Engineer: Which surface of the target does the nanobody cover? The target is a Roadblock/LAMTOR2 domain-containing protein from an Acidobacteriota bacterium.

Target sequence: MSFRDILADLLQTTRGAIGAAFLDSEGESVEVASARPFDTDDHELRVIGAYAGIFLSHLRRIAEATNSGSSARFKIDFAASRIFCCALGDGYYLVAVVDAAAVEGTVWQGLERCRAALLAEM

Starting nanobody: QVQLQESGGGLVQAGGSLRLSCAASAADISDYNMGWYRQAPGKERAAAAAATFGGTTYAADSVKGRFTISRDNAKNTVYLQMNSLKPEDTAVYYCAAAYVGDVDELYWGQGTQVTVSS

Here is the predicted structure of the unmutated complex.
């Protein structure tokens, strides 16, 4: 199963998902996938992914400063869309962009399945 | 299987406006992400605008601020409002539908010609 197939499965099984990216420790997209018909600009998804890595680095610093253990994930809610991000280890991370109507618990469950599948293929 | 029929194309002067309609049948568009694609002469068909089943919209950089997609689920219809039209917007415009989350399959309308004269 390819990284693209794993990201496509996330989109197909997570109602409201628009796009997903799997990124390395440098903030470079290893793979991206977009639900149709939102495949007009995969570049923007790669940019969102790069910014999410910066937020993850700050969360790690906060977790260290507060002795809160390893940082793992965050979400950002906008009026029309939501961004979800979770770490995979060794600096790799996963980002999903979803419609504002998406159900948060369903998105986290989809992301955990996707994270596990990516780790198995790494 | 959803069926799509576009209307509203035609000839318009540069700077003008045009509103395209896409009537859907054989399925309820509430379960579909909807989009408008266009194919200019000598170019590949490209996405211009999209709307999620929940109403989130997206537009390609070339048409941002000028084109607005909207949907009316009660009428099973999708619209493309095109303002500040340019000659480079001349293309066949296609309505498209994808079941929510689908990464591969699109259902297409037959297309409607838009011609923008200078």
């Amino acid at each position: 199963m390819s990284f693209r197939d794993i990201l496509a499965d996330l989109l197909q099984t997570t109602r409201g998902a628009i796009g997903a990216a799997f990124l390395d420790s440098e903030g470079e997209s290893v793979e991206v996938a977009s639900a149709r018909p939102f495949d007009t600009d995969d570049h923007e998804l790669r940019v969102i992914g790069a910014y999410a890595g910066i937020f993850l680095s700050h969360l790690r610093r906060i977790a260290e400063a507060t002795n809160s253990g390893s940082s793992a994930r965050f979400k950002i809610d906008f009026a029309a869309s939501r961004i979800f991000c979770c770490a995979l280890g060794d600096g790799y991370y996963l980002v999903a962009v979803v419609d504002a109507a998406a159900v948060e618990g369903t998105v986290w469950q989809g992301l955990e399945r996707c994270r596990a599948a990516l780790l198995a293929e790494m | 299987q959803v069926q799509l029929q576009e209307s509203g194309g035609g000839l318009v002067q540069a700077g003008g406006s045009l509103r395209l309609s896409c009537a859907a049948s054989a399925a309820d568009i509430s379960d579909y992400n909807m989009g408008w694609y266009r194919q200019a002469p000598g170019k590949e068909r490209a996405a211009a605008a999209a709307a999620t089943f929940g109403g989130t919209t997206y537009a390609a950089d070339s048409v941002k601020g000028r084109f607005t997609i909207s949907r009316d689920n009660a009428k099973n219809t999708v619209y493309l409002q095109m303002n500040s039209l340019k000659p480079e917007d001349t293309a066949v415009y296609y309505c498209a539908a994808a079941y929510v989350g689908d990464v591969d399959e699109l259902y297409w309308g037959q297309g409607t010609q838009v011609t923008v004269s200078s």

Analyst: Mainly the target's loops around R15 and from R36 to D41, plus strand residues I18 and D99. Numbering runs sequentially along each chain, without an antibody scheme. Every structure and binding change here is a computational prediction rather than an observation.

Engineer: What does T52I/F53L do in the binder's CDR2?

Analyst: It underperforms the start badly in silico. T52 hydrogen-bonds to target D99, and F53 rests against target R15 and G16. Isoleucine has no hydroxyl and leucine no ring, but the variant cannot be docked reliably, so either loss could matter.

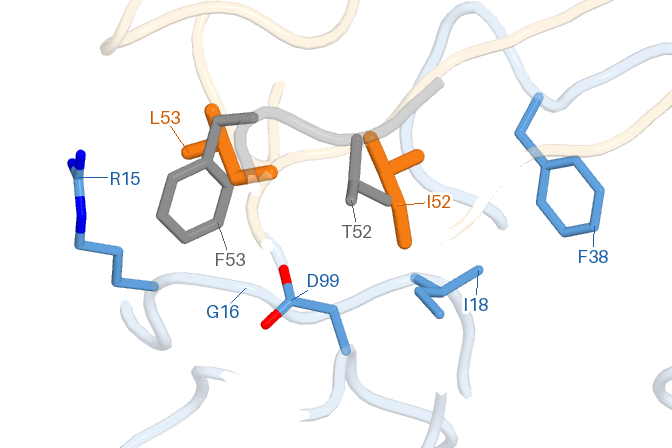
T52I/F53L near target R15, G16 and D99, with old side chains gray, new ones orange and target residues blue. Here and below, any dashes link polar atoms that lie close in one sampled model; the description keeps to bonds found in a majority of the models.

Engineer: And G35Y/V103T?

Analyst: The calculation strongly disfavors it. G35 in CDR1 grazes target P37, where tyrosine may not fit, and CDR3's V103 meets target A8 and L11. No dependable complex emerges to separate their effects.

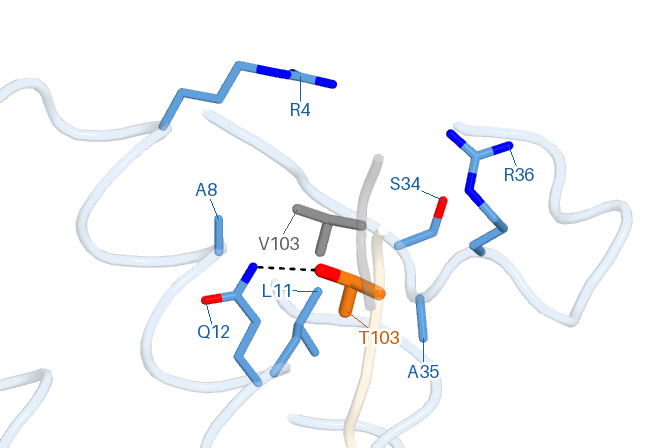
V103T beside target A8 and L11.

Engineer: What about D31A/T52R/L106F?

Analyst: Expect it to hurt considerably. It removes D31's salt bridge with target R15, puts a long side chain at T52, and enlarges CDR3's L106 against target R36. The resulting placement is uncertain.

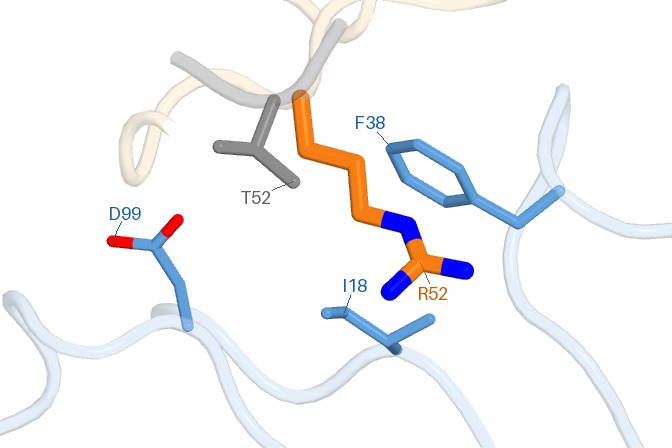
T52R laid onto the earlier design's pose, near target I18, F38 and D99.

Engineer: How does Y58F/L106R fare?

Analyst: It underperforms in silico, with no trustworthy pose. Y58, against target F38, loses only its hydroxyl. Arginine at 106 would bring positive charge near target R36, a possible repulsion.

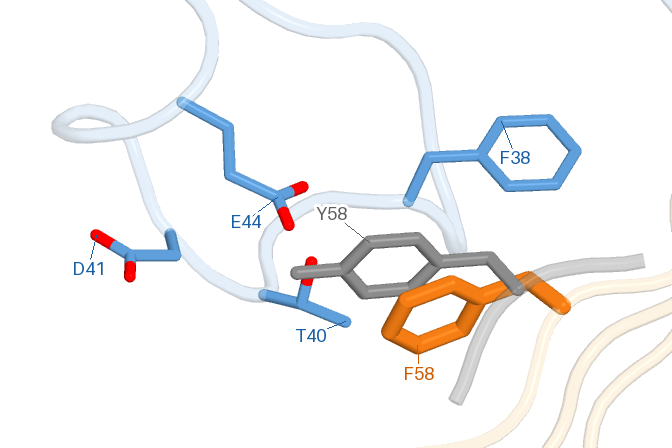
Y58F near target F38 and T40.

Engineer: And F53Y/V103I/L106R?

Analyst: Heavily disfavored by the calculation. The changes facing target R15 and L11 are conservative, while arginine again replaces the leucine beside target R36. That makes it a suspect, though the binding mode is unresolved.

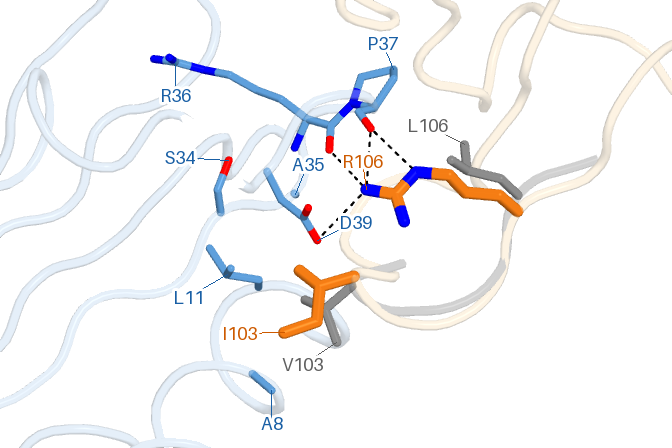
V103I/L106R near target A8, L11 and R36.

Engineer: What happens with A51G/F53L/D102L?

Analyst: This is expected to hurt a lot. A51 only brushes target F38, and F53 again loses its ring beside target R15. CDR3's D102 bonds to target R36 through the backbone, which leucine could also do. Without a credible pose, the cause stays open.

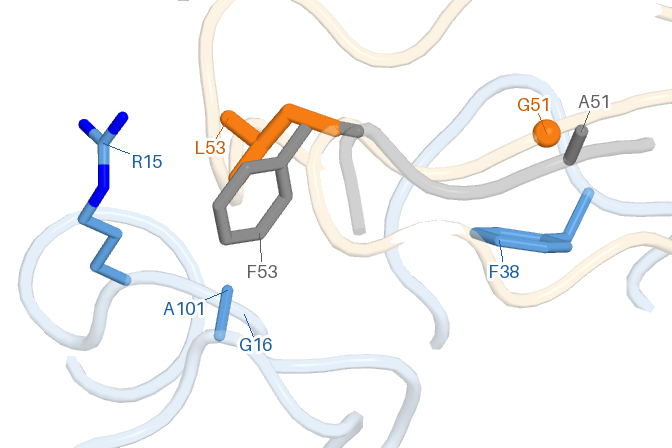
F53L/A51G near target R15, G16 and F38.

Engineer: How about S30Y/V103K/L106D?

Analyst: The calculation disfavors it and finds no settled pose. S30 in CDR1 just reaches target R15. The other two mutations put charges where hydrophobic side chains meet target A8, L11 and R36, which may cost packing.

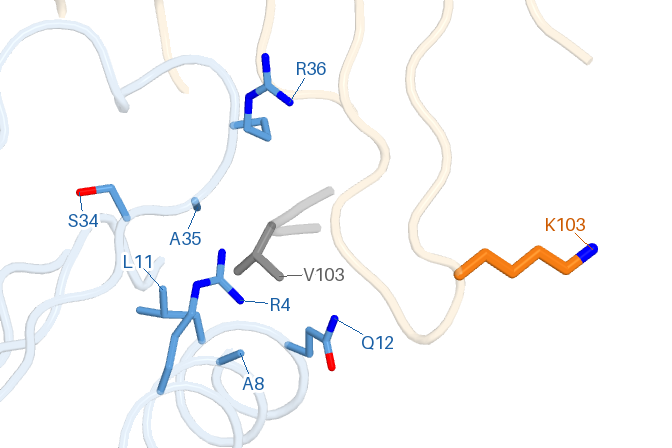
V103K laid onto the earlier design's pose, near target A8 and L11.

Engineer: And A51F/L106W?

Analyst: In silico, it underperforms by a wide margin. Both add large rings, near target F38 and R36 respectively. Crowding is plausible, but the modelled complex is too uncertain to show it.

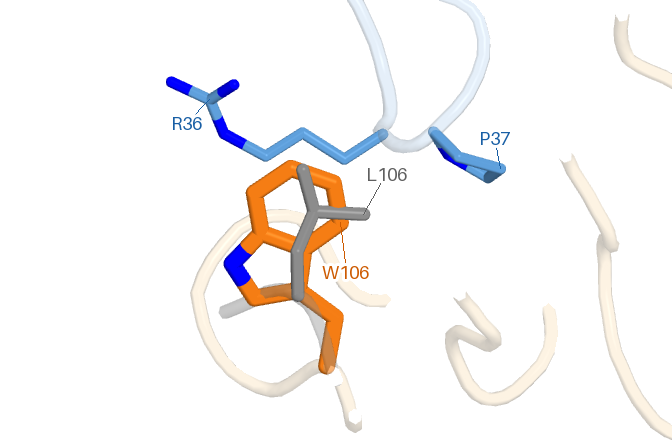
L106W beside target R36 and P37.

Engineer: What does T56L/V100F do?

Analyst: It outperforms the start in silico and becomes the running best. In CDR2, L56 gives up threonine's hydrogen bond to target A80 but lies across target I18, A80, S81 and D99, bonding to D99 through backbone. In CDR3, F100 covers target T14 as well as R15. Both probably bury more surface, and they share the credit. Binder N33 also gains a hydrogen bond to target R36's backbone.

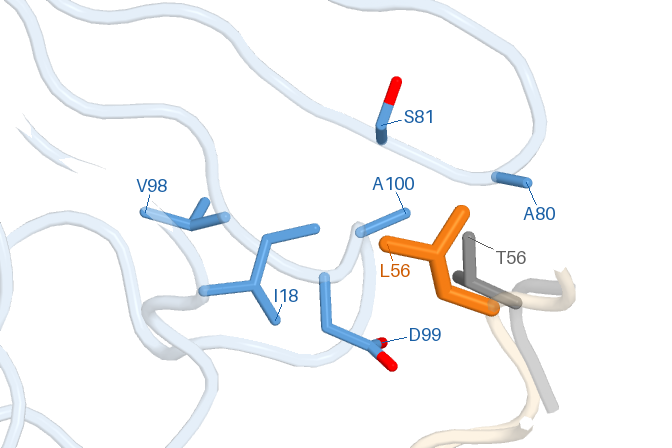
T56L among target I18, A80, S81 and D99.

Engineer: On that background, T52V/L106Y?

Analyst: It is expected to hurt severely. Valine keeps threonine's shape but cannot supply its hydroxyl to target D99, and tyrosine adds bulk beside target R36. No reliable arrangement shows which matters more.

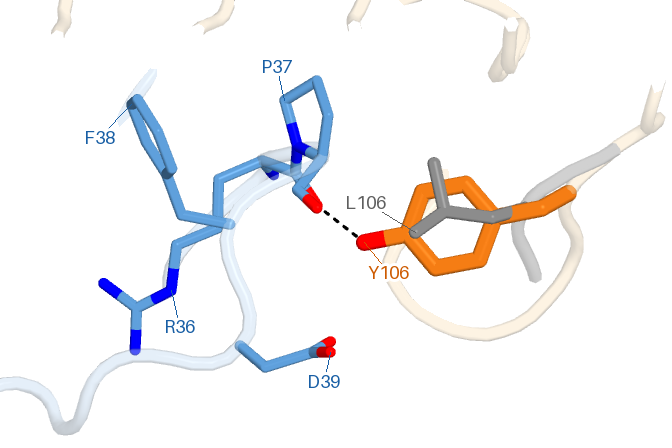
L106Y near target R36 and P37.

Engineer: And N33F/D102M?

Analyst: Strongly disfavored by the calculation, with the pose left in doubt. N33 in CDR1 sits against target P37 and F38, and both it and D102 hydrogen-bond to target R36's backbone. A ring at 33 may be too large.

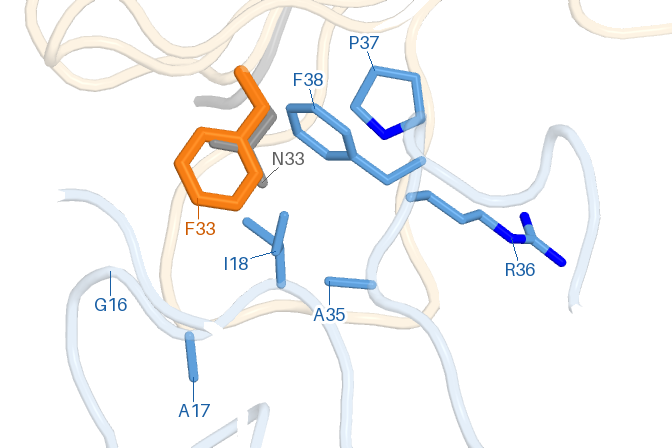
N33F near target R36, P37 and F38.

Engineer: What about S30Y/Y58I?

Analyst: The pair is expected to help and is carried forward. Y30 leans on target R15, where S30 had a backbone hydrogen bond. I58 keeps the contact with target F38, so a ring seems unnecessary there. Binder F53 also gains contact with target A101. Neither mutation is tested alone.

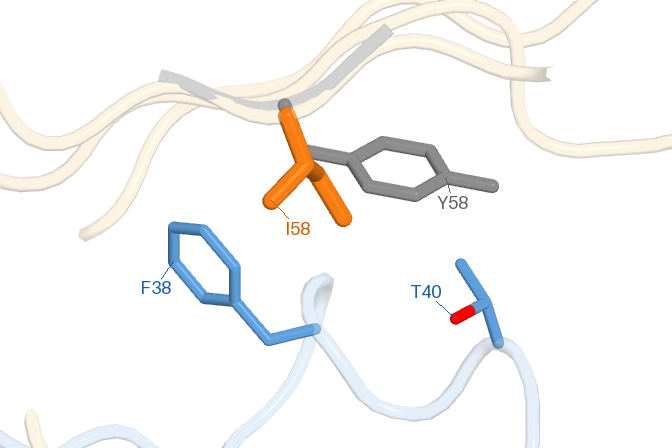
Y58I beside target F38 and T40.

Engineer: How does Y32L/N33D/D104N compare?

Analyst: The calculation favors it, making it the new running best. Position 32 has no lasting target contact either way. D33 nestles against target P37 and F38, while 33, 102 and 104 all lose hydrogen bonds to target R36, and Y30 leaves target R15. Framework Y37 and A47 gain contact with target D39. The binder may sit differently, but these contacts don't clearly explain the gain.

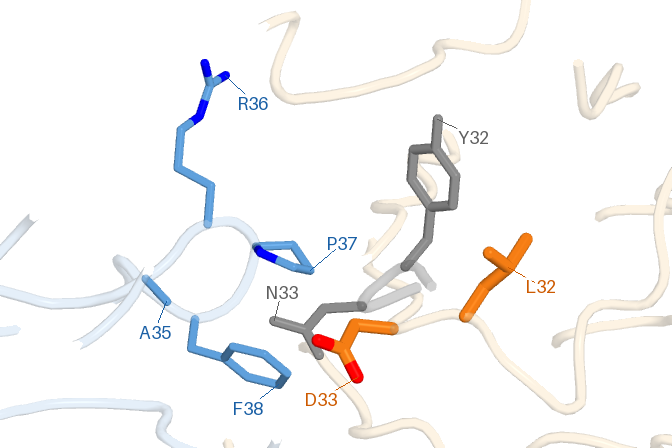
N33D/Y32L near target R36, P37 and F38.

Engineer: And G54V/F100L?

Analyst: It underperforms the running best sharply in silico, and its placement is unreliable. G54 in CDR2 makes a backbone hydrogen bond with target D99 that valine might distort. Leucine would probably cover less of target T13, T14 and R15 than F100 does.

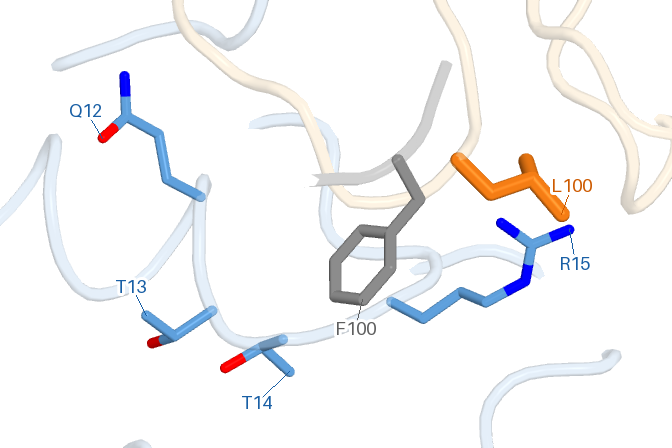
F100L laid onto the earlier design's pose, near target T13, T14 and R15.

Engineer: What about F53N/F100M?

Analyst: That is expected to hurt. N53 loses phenylalanine's contacts with target R15 and A101, and M100 merely skims R15, leaving target T13 and T14. Flat rings apparently cover this arginine's surroundings better, though the two losses can't be separated.

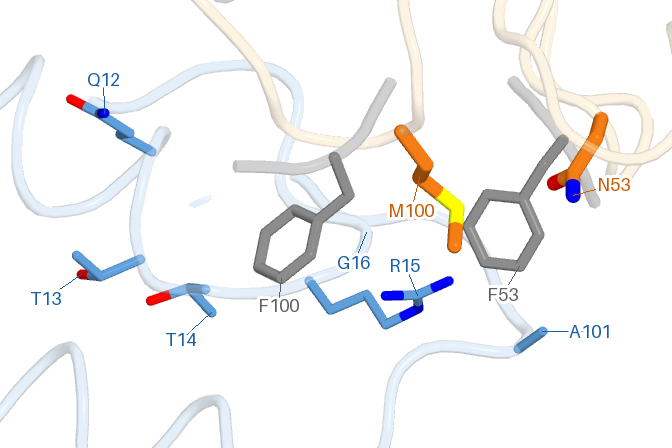
F100M/F53N near target T14, R15 and A101.

Engineer: And T52Y/L56P?

Analyst: The calculation disfavors it heavily and offers no convincing complex. Tyrosine would move 52's hydroxyl far from where threonine holds it for target D99. Proline constrains the backbone and lacks leucine's reach over target I18 and A80.

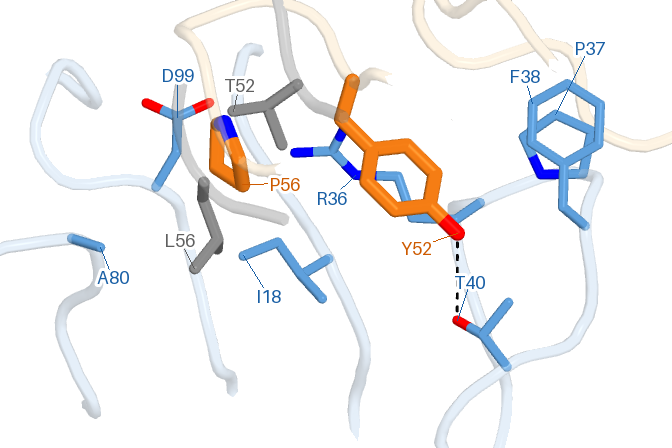
T52Y/L56P near target I18, F38, A80 and D99.

Engineer: How does A98S/G101D/V103T fare?

Analyst: It roughly ties in silico, so the running best stays. These CDR3 positions are peripheral: 98 still brushes target R36 and P37, 101 loses a faint contact with target Q12, and 103 has no steady partner either way. Tolerance of V103T points toward G35Y as the problem in step 2, although 103 touched the target then.

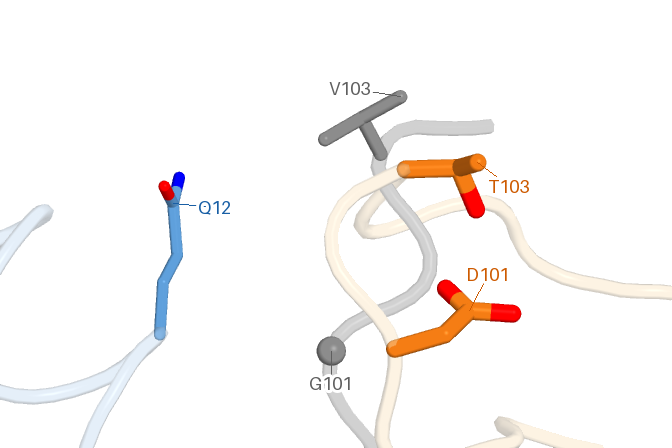
V103T/G101D near target Q12.

Engineer: What about G35I/A50F/F100D?

Analyst: It is expected to hurt greatly, and no firm pose results. G35 and A50 lie by target P37, where larger groups may collide. Aspartate could pair with target R15, but sacrifices F100's broad contact.

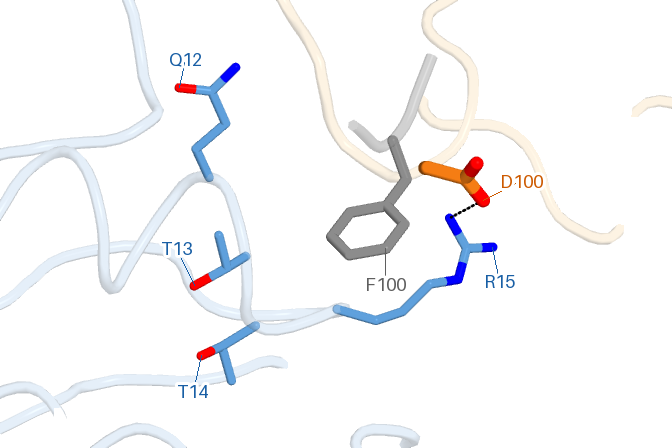
F100D near target T13, T14 and R15.

Engineer: And L56S/L106D?

Analyst: It underperforms markedly in silico, with uncertain docking. Both leucines become small polar residues, presumably weakening contact with target I18 and A80 at one site, and R36 and P37 at the other.

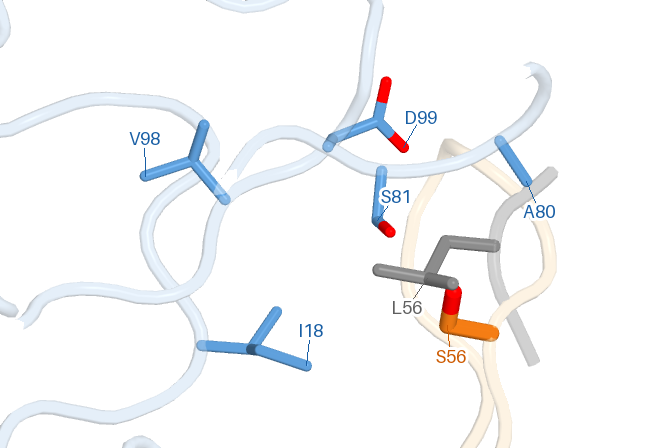
L56S laid onto the earlier design's pose, near target I18, A80 and D99.

Engineer: Which design comes out best overall?

Analyst: The one from step 13, carrying S30Y/Y32L/N33D/T56L/Y58I/V100F/D104N. It far outperforms the start in silico, with a confidently predicted interface.

Final nanobody: QVQLQESGGGLVQAGGSLRLSCAASAADIYDLDMGWYRQAPGKERAAAAAATFGGLTIAADSVKGRFTISRDNAKNTVYLQMNSLKPEDTAVYYCAAAYFGDVNELYWGQGTQVTVSS

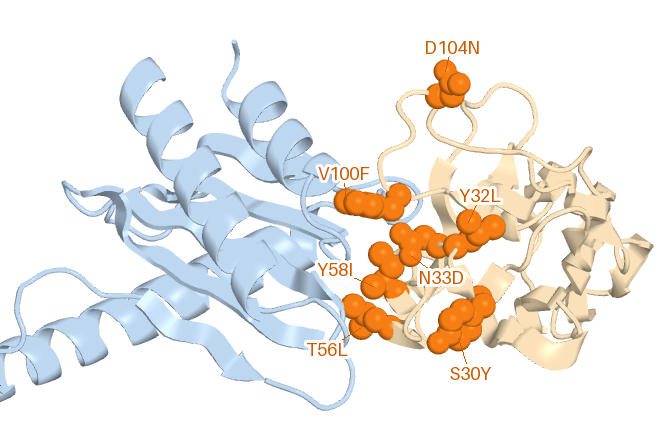
The whole final complex, with the target pale blue, the binder pale orange and side chains that differ from the start as orange spheres.

Engineer: So what does this target want from a binder?

Analyst: The predictions favor phenylalanines at binder 53 and 100 around target R15, leucine at 56 over target I18 and A80, and T52 and G54 hydrogen-bonding to target D99. Around target P37 and F38, they favor compact residues at 33, 35 and 50, isoleucine at 58 and leucine at 106. The framework contributes too, with Y37 bonding to target D39 and K64 pairing with target E44.

They disfavor designs that replace T52 or L106, strip the rings from 53 or 100, or add bulk beside target P37. Since every step combines mutations, each preference is an inference.